User: My target is a bacterial protein containing a transcriptional coactivator p15 (PC4) C-terminal domain, and my binder is a nanobody.

Target sequence: MRAVKILHTKEVKGDEIVEIKIWQVPKSKNPPHGVKYSIAYVKRGKRLVGYDNAEGKGDHRHYRDKEEPYKFNSMQDLLRDFKRDLRELRGGEWDEN

Starting nanobody: QLQLQESGPGLVKPSETLSLTCTVSGGRVNRILSFWGWIRQPPGKGLEWIGHIVFNRFTNYNPSLENRVTISVDTSKNQFSLKLSSVTAADTAVYYCARDAYKNFDFTHRGQGTLVTVSS

Backbone model:
Amino acid sequence: MRAVKILHTKEVKGDEIVEIKIWQVPKSKNPPHGVKYSIAYVKRGKRLVGYDNAEGKGDHRHYRDKEEPYKFNSMQDLLRDFKRDLRELRGGEWDEN
Amino acid sequence: QLQLQESGPGLVKPSETLSLTCTVSGGRVNRILSFWGWIRQPPGKGLEWIGHIVFNRFTNYNPSLENRVTISVDTSKNQFSLKLSSVTAADTAVYYCARDAYKNFDFTHRGQGTLVTVSS
Repeated sequence: MRAVKILHTKEVKGDEIVEIKIWQVPKSKNPPHGVKYSIAYVKRGKRLVGYDNAEGKGDHRHYRDKEEPYKFNSMQDLLRDFKRDLRELRGGEWDEN
Repeated sequence: QLQLQESGPGLVKPSETLSLTCTVSGGRVNRILSFWGWIRQPPGKGLEWIGHIVFNRFTNYNPSLENRVTISVDTSKNQFSLKLSSVTAADTAVYYCARDAYKNFDFTHRGQGTLVTVSS
């Protein structure tokens, strides 16, 4: 089995974009947990938050101008962590009107 | 402001299905990154996490309940629901719907709660 799409979605609110791409992939050296992902929050064309493991760097997080290793546990923890970062930057939840 | 309100029968007979609905206002149940779920507190006991649904599709349930639980979303009514089948007296509890109903009880909003009694 190659890559299987789990979740590919994008939402736009004015000048803000959230894009989520997650695949199930065979477990390997990159990644050993079998989940490939690219998740981003972009405002006015600038990525403010990103979670990604597609570039051969392993699991990593981009926050503003910084990049750091990320400890992947599950897709749900990934989404929760991203939601928390997004809430911090926006001052409010994405799911509110 | 976000508001959550539980509704459903307060009395359920043993072996039947407990069914509750949570109505959401001030937010949308079908946004990406939305976690909607259920927690309960049996009389004289601590909180028990039941489960949640994410993105209107991905469910996670407490392993002790997972074969009896269904959480689903009705986007047209902006509601999500709990069904718990084959109930017994042990399922008597105050049931809460919640936003960000995580296993560690780190929810951001919760309804008032509704008592459901399982009794003949």

What is the site like?

Reply: The target offers hydrophobic side chains from its strands (L7, V18, I20) and a helical stretch (M75, L79, F82), along with charged E11, R80 and K83 and an acidic tail around D95. All three nanobody CDR loops make contact. Numbering is sequential along each chain, not an antibody scheme. Every structure and effect on binding here comes from computation, not measurement.

User: Would you expect the nanobody mutations I32Y+F58Y to destabilise the complex?

Reply: Yes, it is likely greatly destabilised, so the starting design stays as the reference, the best so far. Binder I32 in CDR1 rests against target T9, E11, V18 and I20, and binder F58 in CDR2 against target I6, L7 and M75. Larger, more polar tyrosines may fit these patches badly, but the variant has no reliable pose, and neither mutation can be singled out.

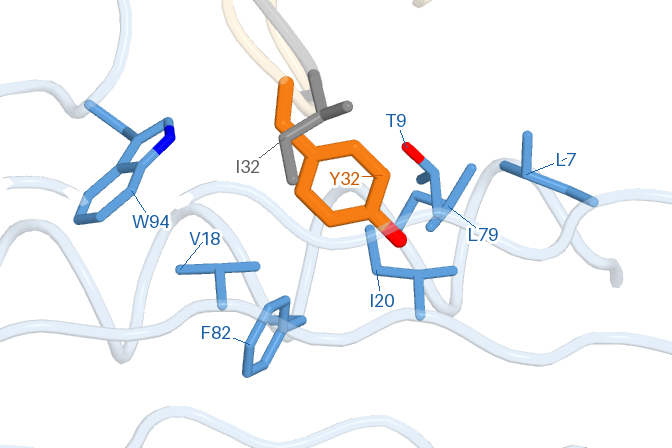
I32Y is overlaid on the reference pose, with the old side chain gray, the new one orange and target residues, including V18 and I20, blue. Here and below, any dashes link polar atoms that lie close in one sampled model; the description keeps to bonds found in a majority of the models.

User: How does G27Q look for binding?

Reply: Poor; predicted binding deteriorates sharply. Binder G27 in CDR1 only grazes target D95, E96 and N97, and the variant cannot be placed with confidence. The contacts do not explain the loss, though the loop may need glycine's flexibility.

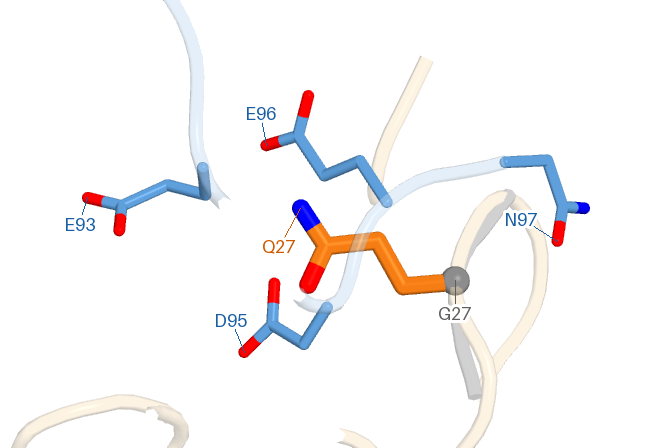
G27Q is overlaid on the reference pose beside target D95, E96 and N97.

User: Summarise the binding consequence of F58W+R99H.

Reply: Greatly reduced binding is predicted, with no trustworthy pose. Binder R99 in CDR3 forms salt bridges with target D95 and E96, which a shorter, mostly neutral histidine would probably lose. Tryptophan may also crowd target I6, L7 and M75. Either mutation could be responsible.

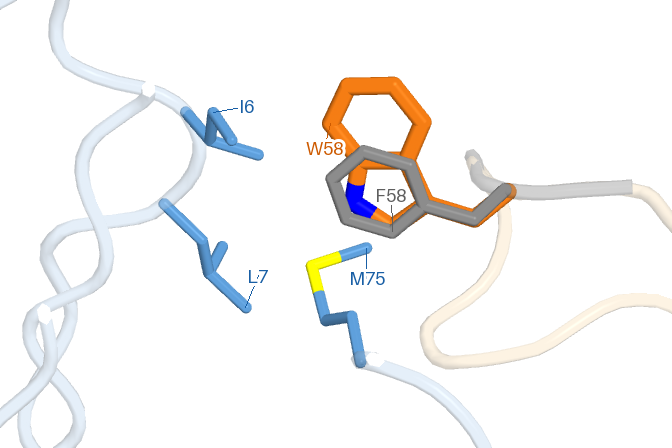
F58W is overlaid on the reference pose near target I6, L7 and M75.

User: If L33F were made, would binding suffer?

Reply: Yes, predicted binding would suffer badly. Binder L33 in CDR1 nestles among target I20, L79, F82 and K83, with a backbone hydrogen bond to K83. The variant's placement is uncertain, but a rigid ring may not fit this largely hydrophobic pocket.

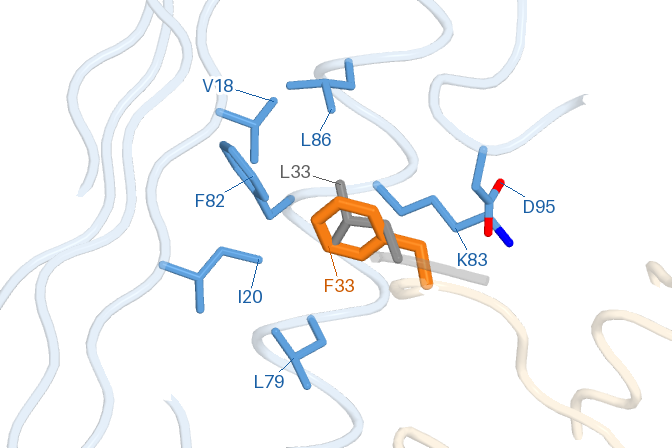
L33F is shown with target I20, L79, F82 and K83.

User: Would ordering R31Y+F58G give me a better binder than I have now?

Reply: No, a much worse one is expected, and no dependable pose emerges. Tyrosine cannot keep the salt bridge from binder R31 in CDR1 to target E11, while glycine removes the ring lying against target I6, L7 and M75. Both losses may matter.

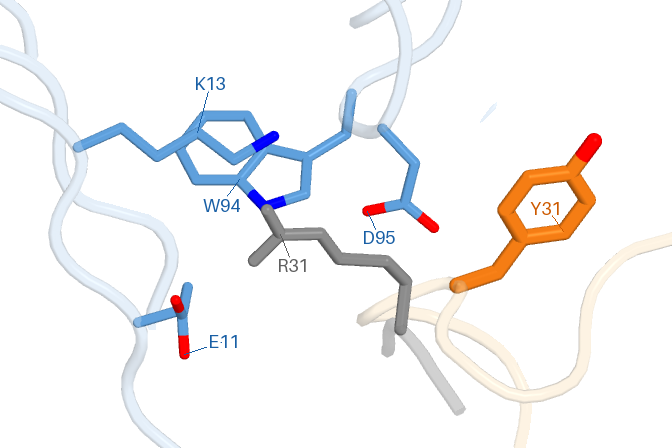
R31Y is shown with target E11, K13, W94 and D95.

User: Would you expect H52V+D100N to destabilise the complex?

Reply: Yes, it is likely strongly destabilised, with its geometry unresolved. Binder H52 in CDR2 only brushes target Q76, whereas binder D100 in CDR3 forms a salt bridge with target K83. Losing that charge is a plausible cause, but the mutations are not separated.

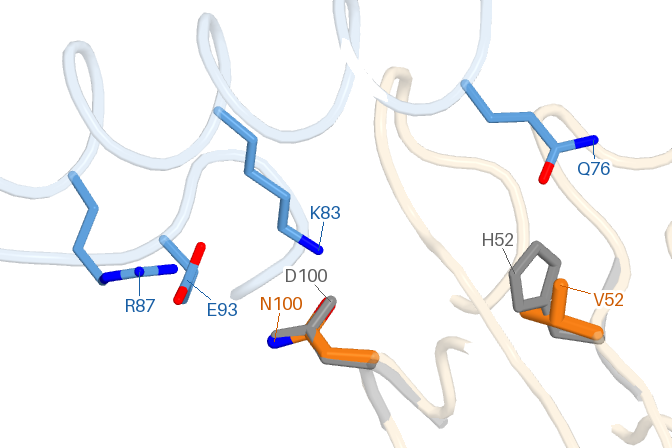
H52V+D100N is overlaid on the reference pose near target Q76, K83 and E93.

User: How does D106E look for binding?

Reply: Promising: predicted binding improves, and this variant becomes the reference. Neither aspartate nor the longer glutamate at this CDR3 position touches the target steadily. Elsewhere, binder R31 stops packing against target K13, and binder R99 comes near the similarly charged target K83. These shifts do not explain the gain.

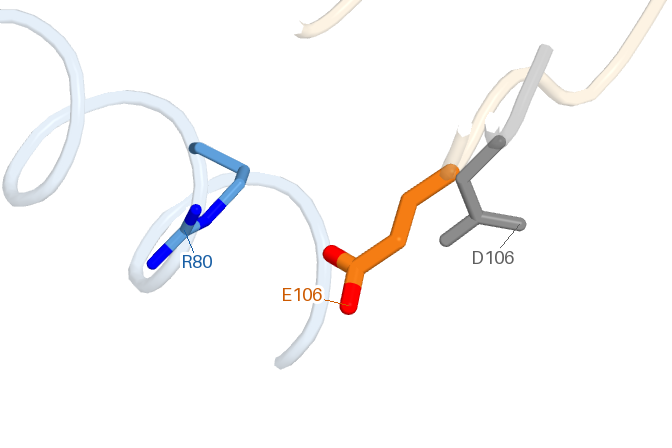
D106E is shown with target R80.

User: With D106E carried forward, summarise the binding consequence of I32K.

Reply: Much weaker binding is predicted. In the reference, binder I32 lies against target T9, E11, V18 and W94. The variant has no reliable pose, but partly burying a charge may cost more than pairing with target E11 could repay.

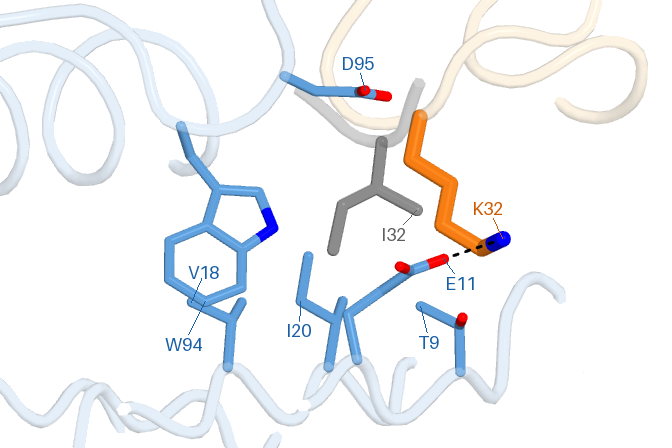
I32K is shown with target T9, E11, V18 and W94.

User: If R28F+R31Y were made, would binding suffer?

Reply: Yes, modelled binding would suffer. In CDR1, binder R28 has no steady contact in the reference, while F28 touches target N97 and makes a backbone hydrogen bond with target D95. Binder Y31 packs against target K13, W94 and D95 but loses the salt bridge to E11, and binder N60 loses its packing against target Q76. The added packing may not make up for the missing charge pair.

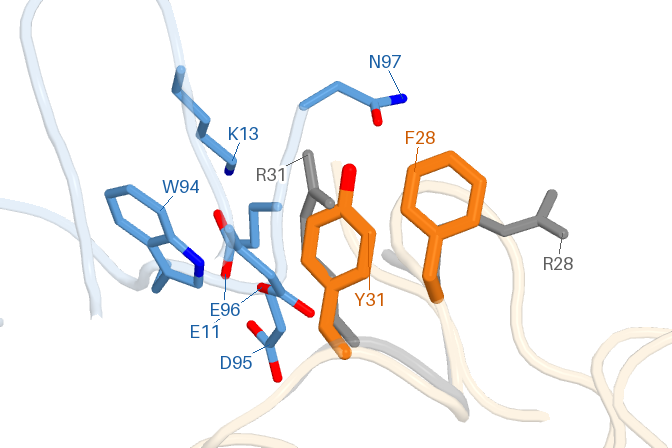
R28F+R31Y is shown with target E11, K13, W94, D95 and N97.

User: Would ordering L33Q+T108E give me a better binder?

Reply: No, the prediction is a far worse binder that cannot be reliably positioned. Glutamine puts a polar amide where leucine meets target I20, L79 and F82. Binder T108 in CDR3 only skims target R87 and E93, so L33Q seems the likelier cause, though it is not isolated.

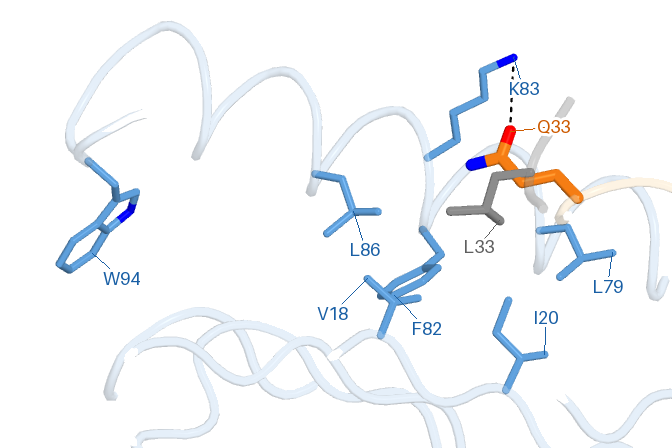
L33Q is shown with target I20, L79, F82 and K83.

User: Would you expect L33G+Y102Q to destabilise the complex?

Reply: Yes, a large loss of stability is likely. Glycine would leave binder L33's pocket empty, and glutamine removes the CDR3 ring resting on target R80. No clear pose emerges, and each mutation's share is unknown.

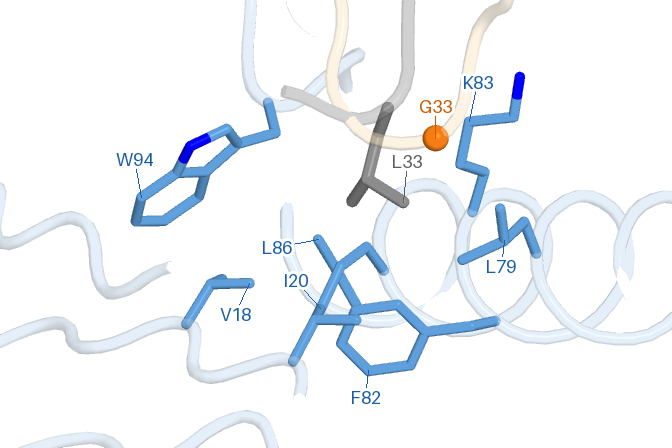
L33G is shown with target I20, L79, F82 and K83.

User: How does G26E+F35R look for binding?

Reply: Poor; computed binding deteriorates. In CDR1, binder F35 covers target L79 and R80, whereas arginine only grazes target Q76 and R80. Binder E26 just reaches target N97, where glycine has no steady contact. Binder I32 gains target I20, but binder L33 loses target L79. Reduced hydrophobic cover on the helix may explain the result.

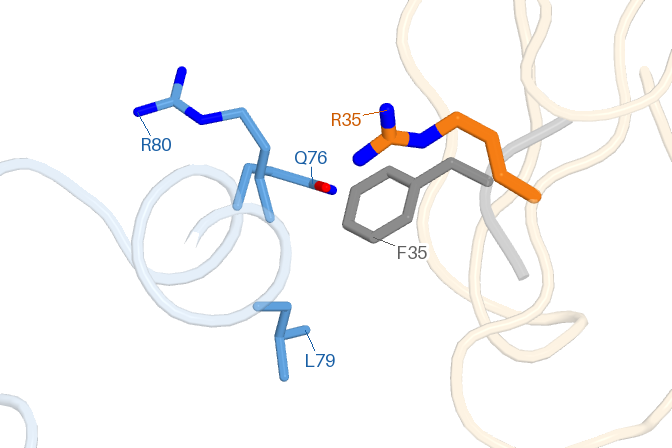
F35R is shown with target Q76, L79 and R80.

User: Summarise the binding consequence of L33W.

Reply: Severely reduced binding is predicted, with no credible placement. Tryptophan is hydrophobic but probably too bulky for leucine's space among target I20, L79, F82 and K83, in keeping with L33F.

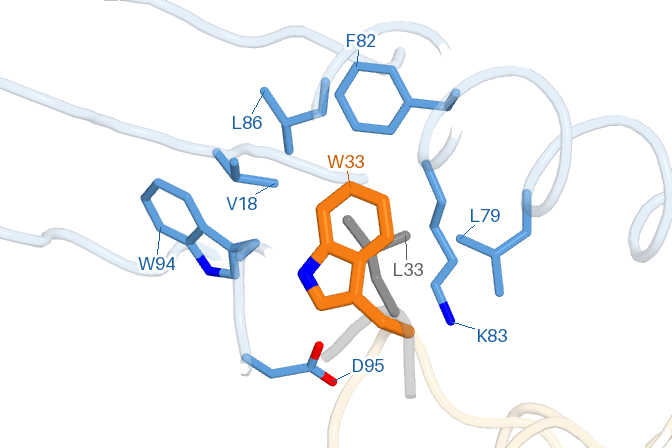
L33W is shown with target L79, F82, K83 and W94.

User: If Y102E were made, would binding suffer?

Reply: Yes, it is expected to suffer. Glutamate keeps tyrosine's contact with target R80 and adds a salt bridge to it, yet binder L33 and N60 lose their packing against target L79 and Q76, respectively. The new charge pair may be worth less than the ring and that packing.

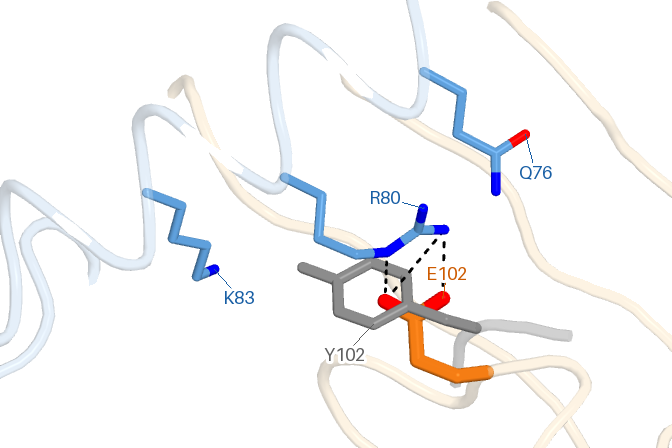
Y102E is shown with target Q76, R80 and K83.

User: Would ordering L33H give me a better binder?

Reply: No, a far worse one is predicted, and its contacts are uncertain. Histidine brings a polar ring to the pocket lined by target I20, L79 and F82. Together, the variants at this position suggest that both leucine's shape and its hydrophobicity matter.

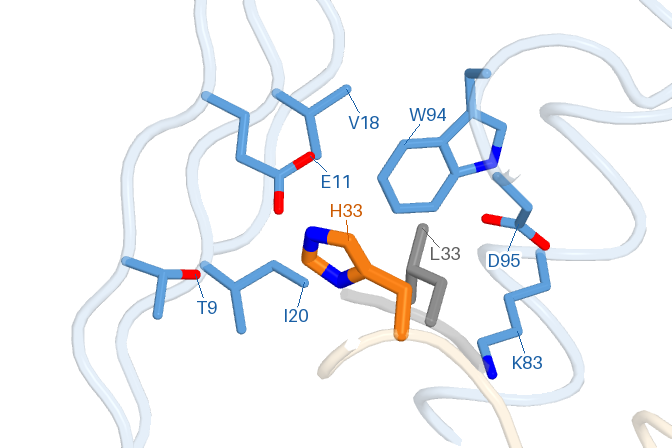
L33H is shown with target V18, I20, K83 and W94.

User: Would you expect F55L+T108D to destabilise the complex?

Reply: No, it is likely greatly stabilised, and this variant becomes the reference. Binder L55 in CDR2 keeps phenylalanine's contacts with target L7, I20 and L79. Binder D108 trades threonine's glancing contacts for a place near target D95, a like charge that offers no obvious benefit.

Elsewhere, binder R31 gains packing against target E11 and a hydrogen bond to target W94's backbone, and binder I32 reaches target K10. Binder L33 loses target I20, while binder R57 loses a hydrogen bond to target I6 and binder F58 its packing there. The smaller leucine may let the loops settle differently, but neither mutation can be credited alone.

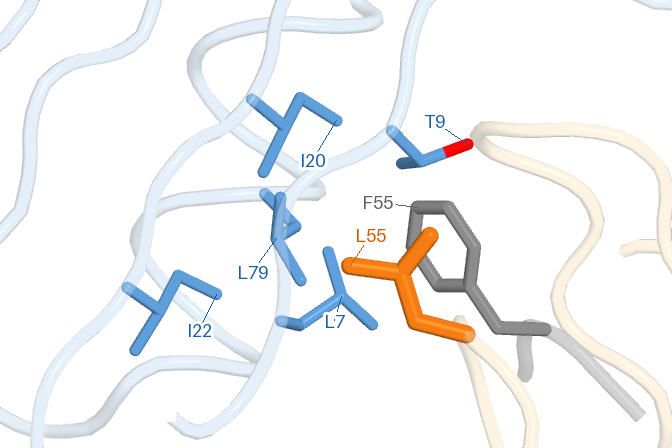
F55L is shown with target L7, I20 and L79.

User: Which design comes out best overall?

Reply: The one carrying F55L+D106E+T108D, which is predicted to bind far better than the start and has a confidently modelled interface.

Final nanobody: QLQLQESGPGLVKPSETLSLTCTVSGGRVNRILSFWGWIRQPPGKGLEWIGHIVLNRFTNYNPSLENRVTISVDTSKNQFSLKLSSVTAADTAVYYCARDAYKNFEFDHRGQGTLVTVSS

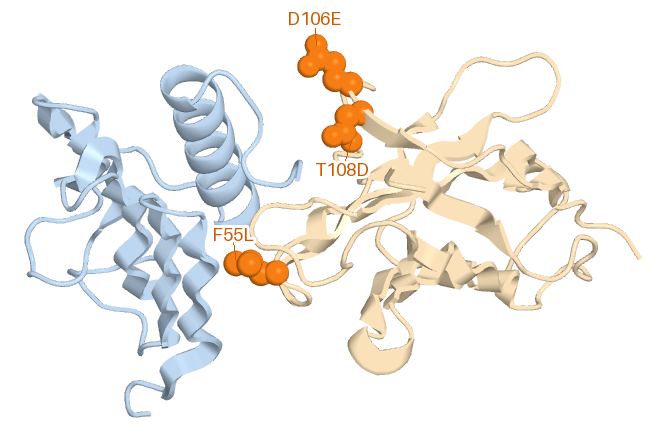
The whole final complex shows the target in pale blue and the binder in pale orange, with the F55L+D106E+T108D side chains as orange spheres.

User: What does this target want from a binder?

Reply: The predictions favor a closely fitted hydrophobic centre: binder I32 on the target's strands, binder L33 against target L79 and F82, and binder L55 against target L7 and I20. They favor keeping the rings of binder F35, F58 and Y102 along the helix, although the mutations at 35 and 58 appear only in pairs. Around this centre, binder R31, R99 and D100 supply opposite charges for target E11, D95 and K83, respectively. Binder G27 and E106 are favored for reasons the contacts leave unclear, and binder D108 is supported only together with L55.

The predictions argue against rings at binder position 33, and probably against polar or tiny residues there too. They also disfavor lysine at binder position 32 and trading a contacting ring for a charge, even when that adds a salt bridge.